Student: The target is a Panacea domain-containing protein from Kocuria palustris: MSTPESRSVLDVATYILERAEAPMTQRKLHQLCYLAHAWHLAITSRPLFHEPIMAGPDGVWIPALDEALED

The starting binder is a nanobody: EVQLLESGGGLVQPGGSLRLSCAASGRTRGIYAVGWFRQAPGKGREFVATIVSLLSRTYYGDSVKGRFTISRDNSKNTAYLQMNSLRAEDTAVYYCAASLDVSFRPEPAGLYDYWGQGTQVTVSS

Folding the sequences together gives this model.
């Protein structure tokens, strides 16, 4: 369970989806979560979330988000 | 592709209950949303309920909120619609629908690429 004291990629994904104007592919959601993480790291020198980020054949892949989206 | 099979429809008295099932088969990996729509004779398709994979969030149409409950069993690739306190206006063909695309607003039918054949629910005394 995600709490206010911890940040997870699922919280980031929810935030992105809340602000999205249209549906998106799951791959795009992964990419946006990565970009949010990279931006946060560049500004603050700290990770936005700690779940692993992987490179895959189709680009960036976040296993924890993939599992959550597959059920 | 994804194939959806509804079951559990039938005839029920007003105030009664019915549980619909939507079994998904085929390439079910990555299904984000599974939901229910209904269509009464002479009317357009109406959003009933959806459950999405992210945080297991649920969404309900205004006309069914508080009476219907959507749930799922991931081990069986099956979603359920528990319909309580049924009324005559709930009479319709109920369609299961599924989407791979993600959205915080999964009510529009256009989000859903896969549809079942429908199951009839009739609420009559």
């Amino acid at each position: 369970m995600s709490t206010p004291e911890s940040r997870s990629v699922l919280d980031v994904a929810t935030y992105i989806l809340e602000r999205a104007e249209a549906p998106m592919t799951q791959r795009k959601l992964h990419q946006l979560c990565y970009l949010a993480h990279a931006w946060h790291l560049a500004i603050t020198s700290r990770p936005l979330f700690h779940e692993p980020i992987m490179a895959g054949p189709d680009g960036v892949w976040i296993p924890a988000l993939d599992e959550a989206l597959e059920d | 592709e994804v194939q959806l099979l509804e079951s559990g429809g039938g005839l029920v008295q007003p105030g009664g209950s019915l549980r619909l099932s939507c079994a998904a088969s085929g390439r079910t990996r990555g299904i984000y949303a599974v939901g229910w729509f209904r269509q009464a004779p002479g009317k357009g398709r109406e959003f009933v309920a959806t459950i999405v994979s992210l945080l297991s969030r649920t969404y309900y149409g205004d006309s069914v909120k508080g009476r219907f409950t959507i749930s799922r069993d991931n081990s069986k690739n099956t979603a359920y619609l528990q319909m309580n306190s049924l009324r005559a206006e709930d009479t319709a063909v109920y369609y299961c629908a599924a989407s791979l695309d993600v959205s915080f607003r999964p009510e529009p039918a256009g989000l859903y690429d896969y549809w079942g054949q429908g199951t009839q629910v009739t609420v009559s005394s």

Where do they meet?

Tutor: At a largely helical site. Numbering sequentially along each chain, without an antibody scheme, the binder's CDR3 loop covers target L17, E18 and the stretch around P23 and M24. CDR1 meets target Q26, L69 and E70, CDR2 meets target L10, A13 and L69, and the framework reaches target D71. However plausible, all structures and binding effects here are computed, not measured.

Student: By your best estimate, does binder edit S103->D strengthen, weaken or preserve binding?

Tutor: Weakens it greatly, by this estimate. In CDR3, S103 rests against target P23, while the aspartate design has no reliable placement. A charge beside that nonpolar ring may be costly. The start remains the running best.

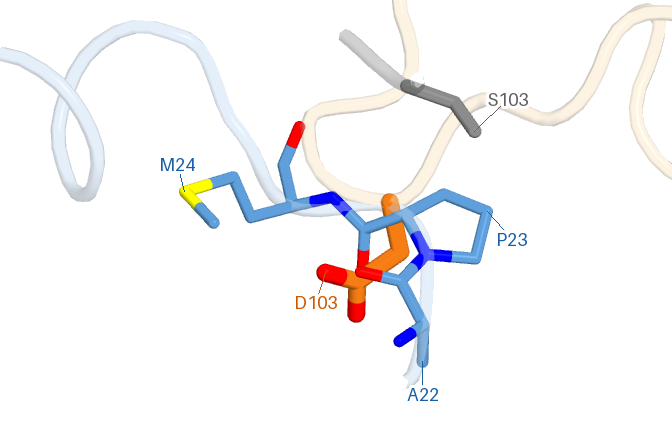
S103->D laid onto the earlier pose, with the old side chain gray, the new one orange, and target A22, P23 and M24 blue. Dashes in these pictures mark polar contacts in a single prediction; the discussion ignores those that don't recur across predictions.

Student: Is the design with S103->A and F104->L a weaker or stronger partner?

Tutor: Weaker, it appears from the prediction. Binder S103 touches target P23, and F104 lies against target L17 and E18. Without the hydroxyl and aromatic ring, no convincing complex emerges, though either loss could be responsible.

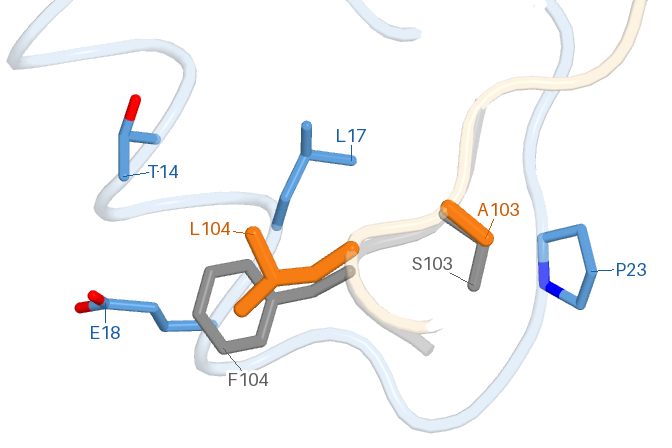
S103->A and F104->L beside target T14, L17, E18 and P23.

Student: What verdict would you give R29->T with D101->E?

Tutor: Unfavourable; predicted binding goes down. R29 in CDR1 forms a salt bridge with target E70, which threonine cannot make, while glutamate lengthens the acidic side chain beside target M24. The new contacts are uncertain, and the edits' effects cannot be separated.

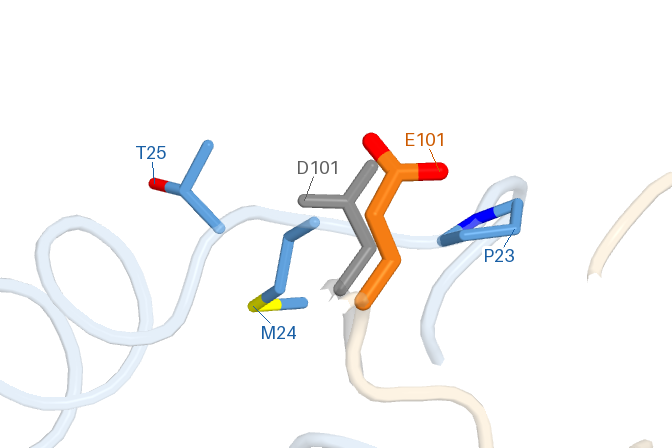
D101->E beside target P23, M24 and T25.

Student: Would you expect F104->P to strengthen, weaken or preserve binding?

Tutor: Weaken it, by this estimate. The design has no dependable bound arrangement. Proline restricts the backbone and probably cannot replace the broad surface phenylalanine offers target L17 and E18.

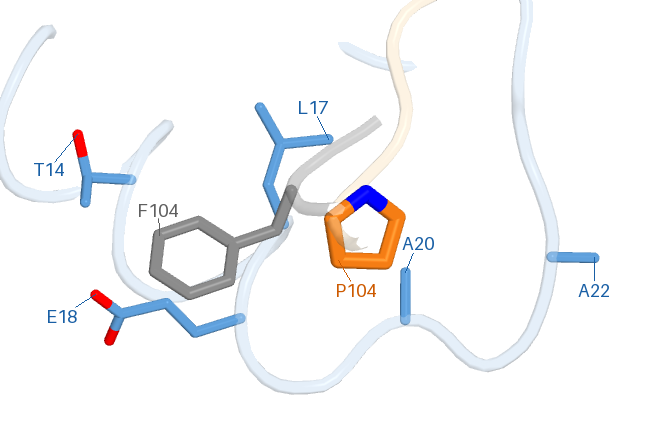
F104->P near target T14, L17 and E18.

Student: Does L100->T make a weaker or stronger partner?

Tutor: Stronger, as modelled. This CDR3 position keeps its backbone hydrogen bond to target Q26, and binder R72 stops resting against target D71, so the contacts don't explain the gain. T100 is carried forward in the new running best.

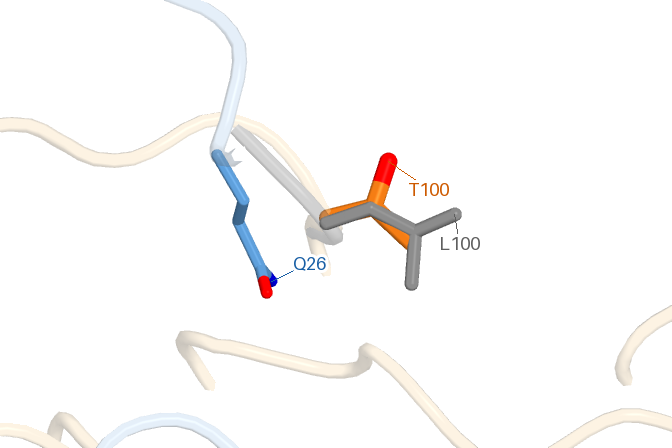
L100->T beside target Q26.

Student: How would you judge T100->Q?

Tutor: Unfavourable; computed binding falls. The backbone bond to target Q26 survives, but binder L54 and V102 lose their packing against target A13 and Q26, respectively. Binder R105 also loses a hydrogen bond to the target's A20 backbone. The longer side chain may shift how the loops sit.

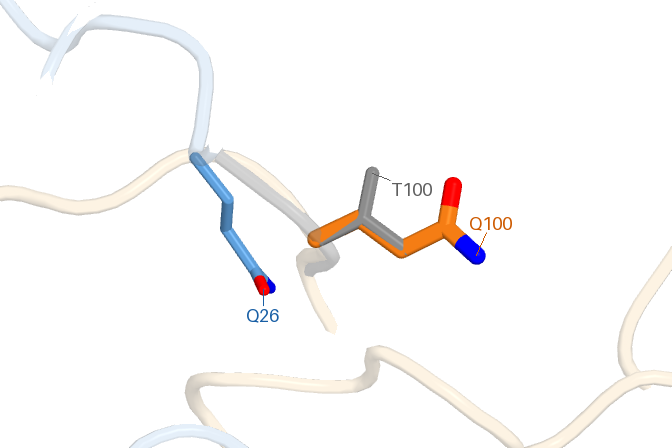
T100->Q beside target Q26.

Student: What is your estimate for V34->H with T100->I?

Tutor: Binding is roughly preserved, by this estimate. Position 34 in CDR1 makes no lasting target contact as either residue, and I100 keeps the backbone bond to target Q26. Isoleucine and threonine both branch near the backbone, which may suit this loop, though the paired edit clouds that inference. The running best keeps V34 and T100.

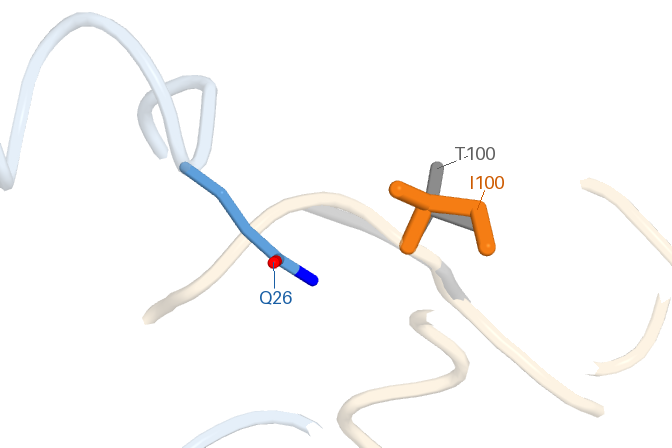
T100->I beside target Q26.

Student: Is the L111->I design a weaker or stronger partner?

Tutor: Weaker, the prediction suggests. L111 in CDR3 leans on target P23, whereas the isoleucine design cannot be placed with confidence. The residues are similarly hydrophobic, so shape may matter here.

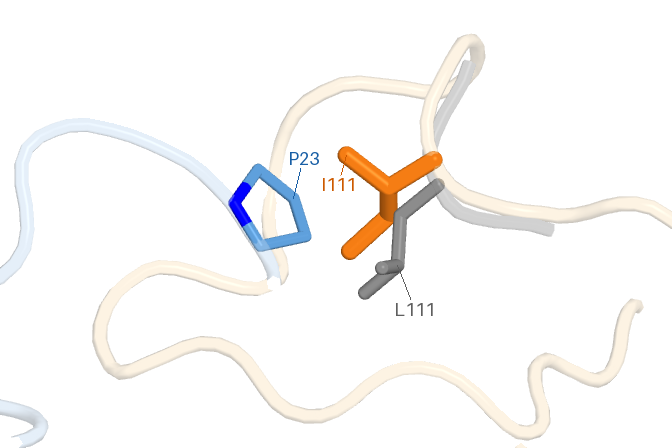
L111->I beside target P23.

Student: What is the verdict on R29->K with L54->R?

Tutor: Strongly unfavourable; predicted binding drops sharply, leaving the new contacts unclear. Lysine retains the charge that binder R29 uses to pair with target E70. In CDR2, arginine puts a charge where L54 meets the nonpolar target residues L10 and A13. That looks the harsher change, but neither edit is isolated.

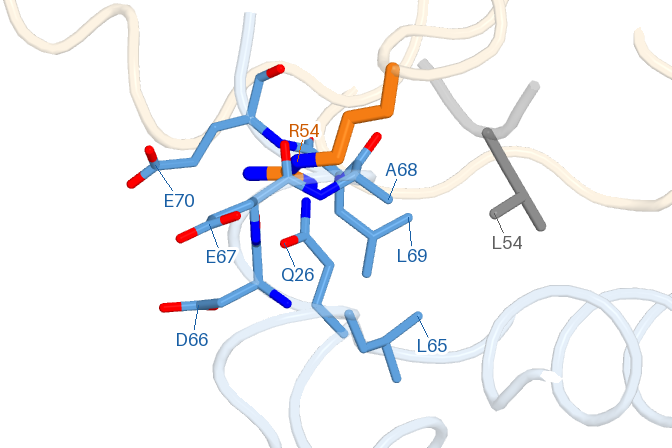
L54->R laid onto the earlier pose, with target Q26 and L65 through E70.

Student: Do R29->E and V102->I together strengthen, weaken or preserve binding?

Tutor: Weaken it greatly, by this estimate, and no clear complex emerges. Glutamate could repel target E70, arginine's former partner. Binder V102 nestles among target L17, M24, Q26 and L29, where isoleucine may be too large. Either could hurt.

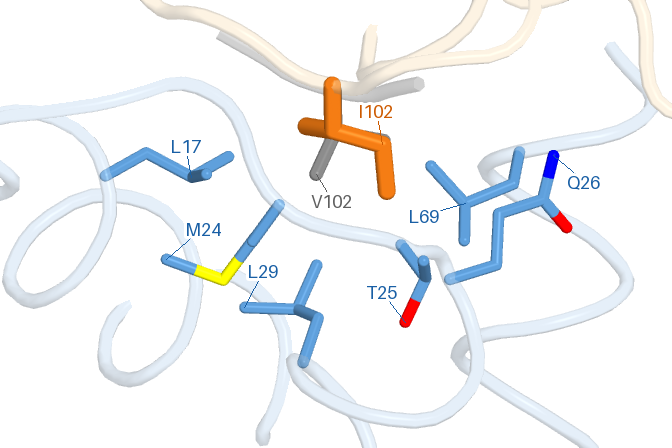
V102->I among target L17, M24, Q26 and L29.

Student: Does L111->E give a weaker or stronger partner?

Tutor: Much weaker, as predicted. A long, flexible acid replaces the leucine against target P23. It may fit poorly, but with no trustworthy placement the cause stays open.

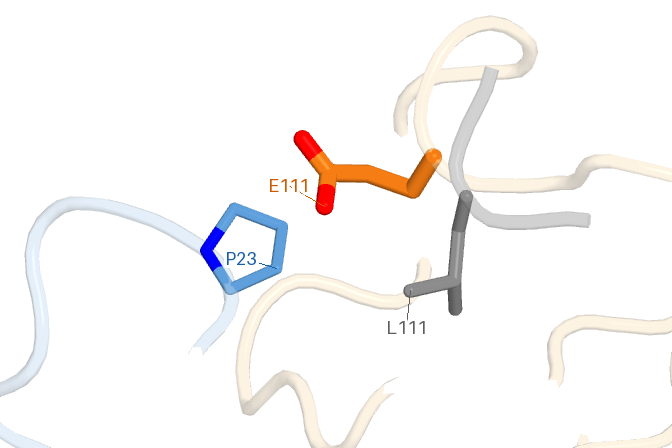
L111->E beside target P23.

Student: What verdict does V102->I get alone?

Tutor: Strongly unfavourable; expected binding falls steeply even with binder R29 intact. Valine fills a mostly hydrophobic recess while its backbone hydrogen-bonds to that of target M24. The isoleucine design finds no settled position, perhaps because the added carbon crowds the recess and disturbs that pairing.

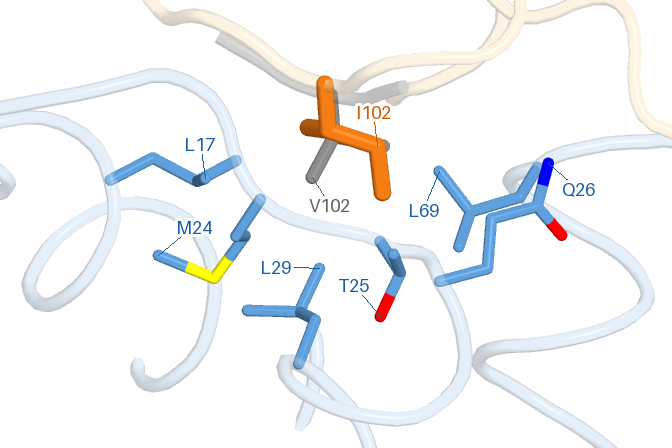
V102->I with target L17, M24, T25, Q26, L29 and L69.

Student: How would you estimate the effect of S103->L?

Tutor: It greatly weakens binding, by this estimate. Serine's contact with target P23 gives way to an uncertain arrangement. Since aspartate also fares badly, the position may have room only for something small.

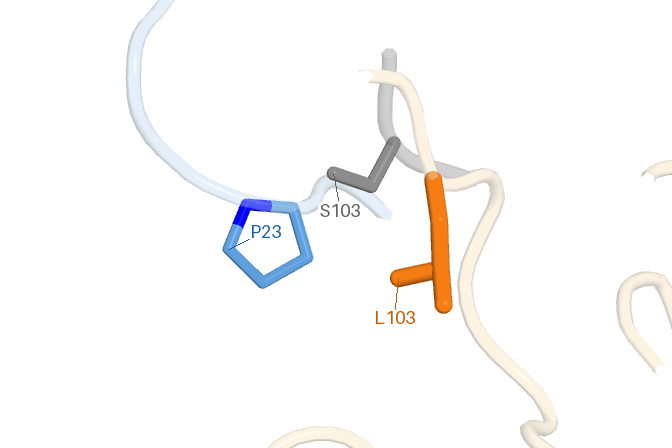
S103->L beside target P23.

Student: Is the F104->K design weaker or stronger?

Tutor: Far weaker, it appears from the modelling. Lysine could in principle pair with target E18, but no reliable complex supports that. The ring's packing against target L17 and E18 seems hard to replace, as with proline.

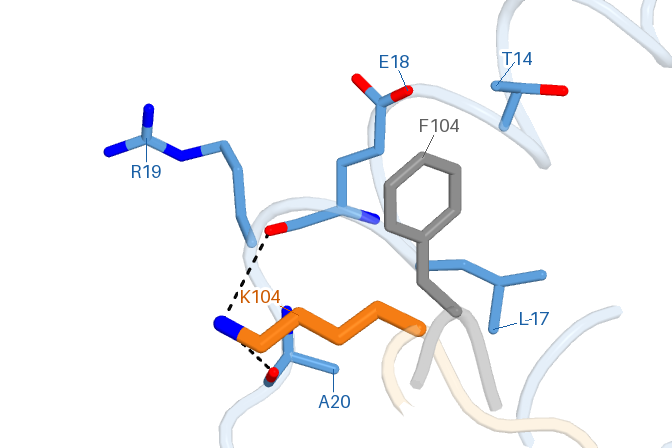
F104->K near target T14, L17 and E18.

Student: What is your verdict on I31->M with L111->D?

Tutor: Favourable; predicted binding goes up. In CDR1, I31 grazes target Q26 and L69, while M31 only brushes L69. D111 keeps leucine's contact with target P23. Elsewhere, binder R57 gains a salt bridge to target E18, and binder F104 reaches target T14. These additions may explain the gain, but neither edit can take sole credit, and the contacts don't show why aspartate is accommodated when glutamate is not. Both edits join the running best.

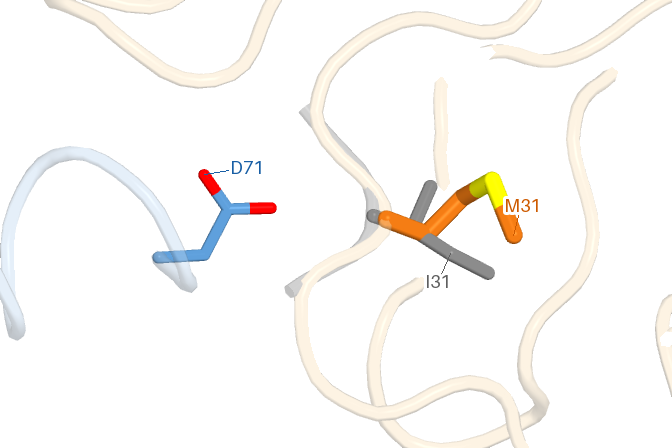
I31->M with target D71.

Student: Would R105->I strengthen, weaken or preserve binding?

Tutor: Weaken it greatly, by this estimate. R105 in CDR3 hydrogen-bonds to the backbone of target A20. Isoleucine's side chain has no donor for that bond, which may be why this design lacks a credible placement.

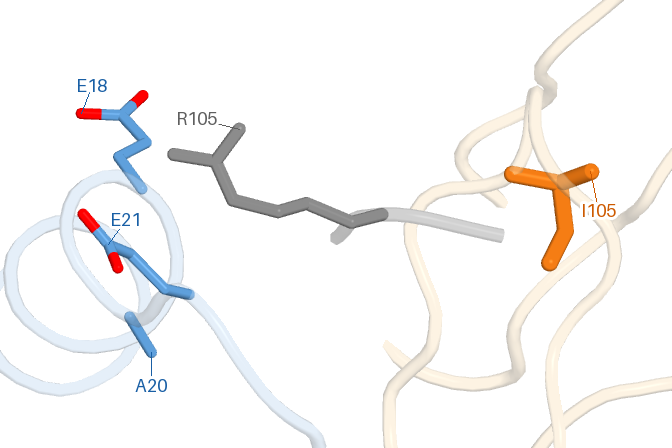
R105->I laid onto the earlier pose, near target A20, E18 and E21.

Student: Do R57->N and R105->N make a weaker or stronger partner?

Tutor: Much weaker, by prediction, with the new contacts unresolved. Asparagine cannot reproduce the salt bridge from R57 in CDR2 to target E18, and may be too short to reach target A20 from position 105. Each edit's share is unknown.

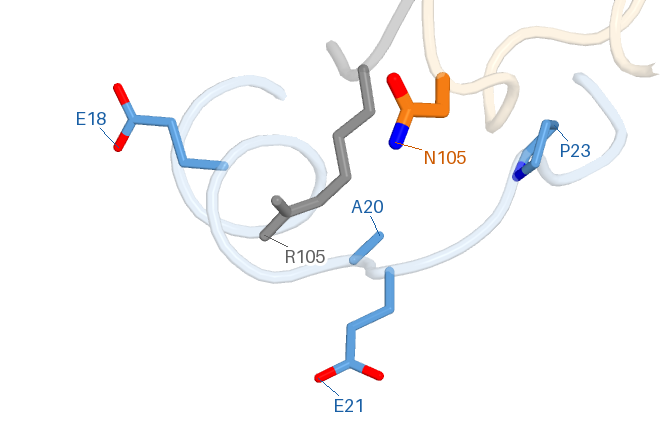
R105->N laid onto the earlier pose, near target E18, A20, E21 and P23.

Student: What verdict would you give D101->L?

Tutor: Strongly favourable; predicted binding rises greatly. D101 in CDR3 touches target M24, whereas leucine spreads across target P23, M24 and T25. A hydrophobic side chain probably suits that proline and methionine surface better than an acid does.

The surrounding interface shifts too. Binder R29 gains a salt bridge with target D66 and lies against target E70, and binder G30 switches its backbone hydrogen bond from target Q26 to E70. Binder T100 loses its bond to target Q26, and binder V102 loses its packing against target M24 while keeping their backbone pairing. This becomes the running best.

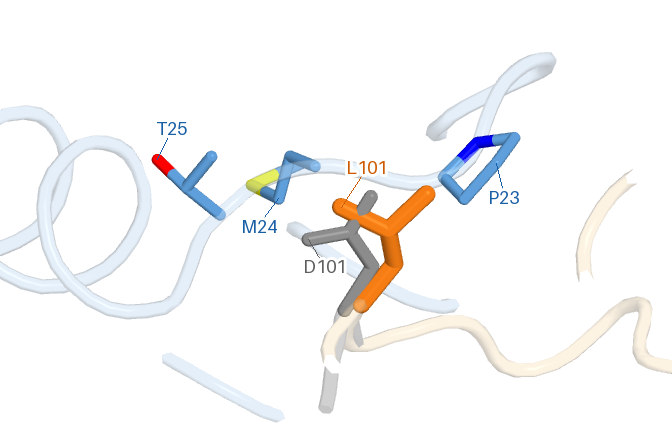
D101->L beside target P23, M24 and T25.

Student: Which design is best overall?

Tutor: That one, carrying I31->M, L100->T, D101->L and L111->D. Its interface is confidently modelled, and it is predicted to bind far better than the start: EVQLLESGGGLVQPGGSLRLSCAASGRTRGMYAVGWFRQAPGKGREFVATIVSLLSRTYYGDSVKGRFTISRDNSKNTAYLQMNSLRAEDTAVYYCAASTLVSFRPEPAGDYDYWGQGTQVTVSS

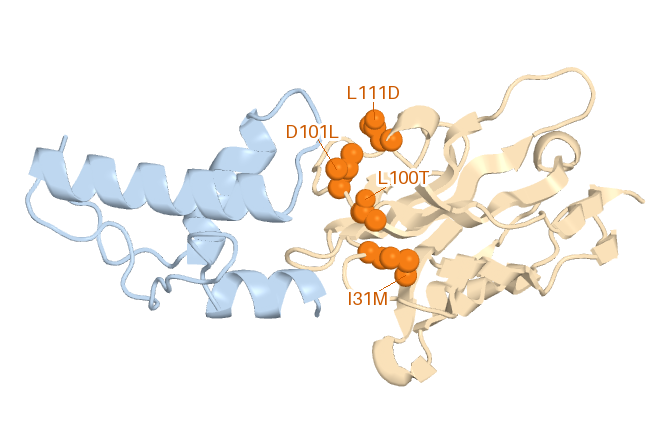
The whole final complex, with the target pale blue, the binder pale orange and side chains that differ from the start as orange spheres.

Student: So what does this target want from a binder?

Tutor: The predictions favour a closely fitted CDR3: hydrophobic L101 along target P23 to T25, compact V102 against target L17 and paired with the target's M24 backbone, small S103 beside target P23, and aromatic F104 over target T14, L17 and E18. They favour threonine at binder position 100, possibly for its branching, and support D111 only alongside M31.

Around that core, they favour long, positively charged binder side chains: R29 at target D66 and E70, R57 at target E18, and R105 at the target's E18 and A20 backbone, though only R105 is edited alone. Binder Y32 and S53 cover target L69, and binder L54 meets target A13.

The predictions argue against enlarging binder positions 102 or 103, removing the ring at 104, replacing those arginines, or using glutamine at 100 or isoleucine or glutamate at 111. Here, even valine to isoleucine can carry a large predicted cost.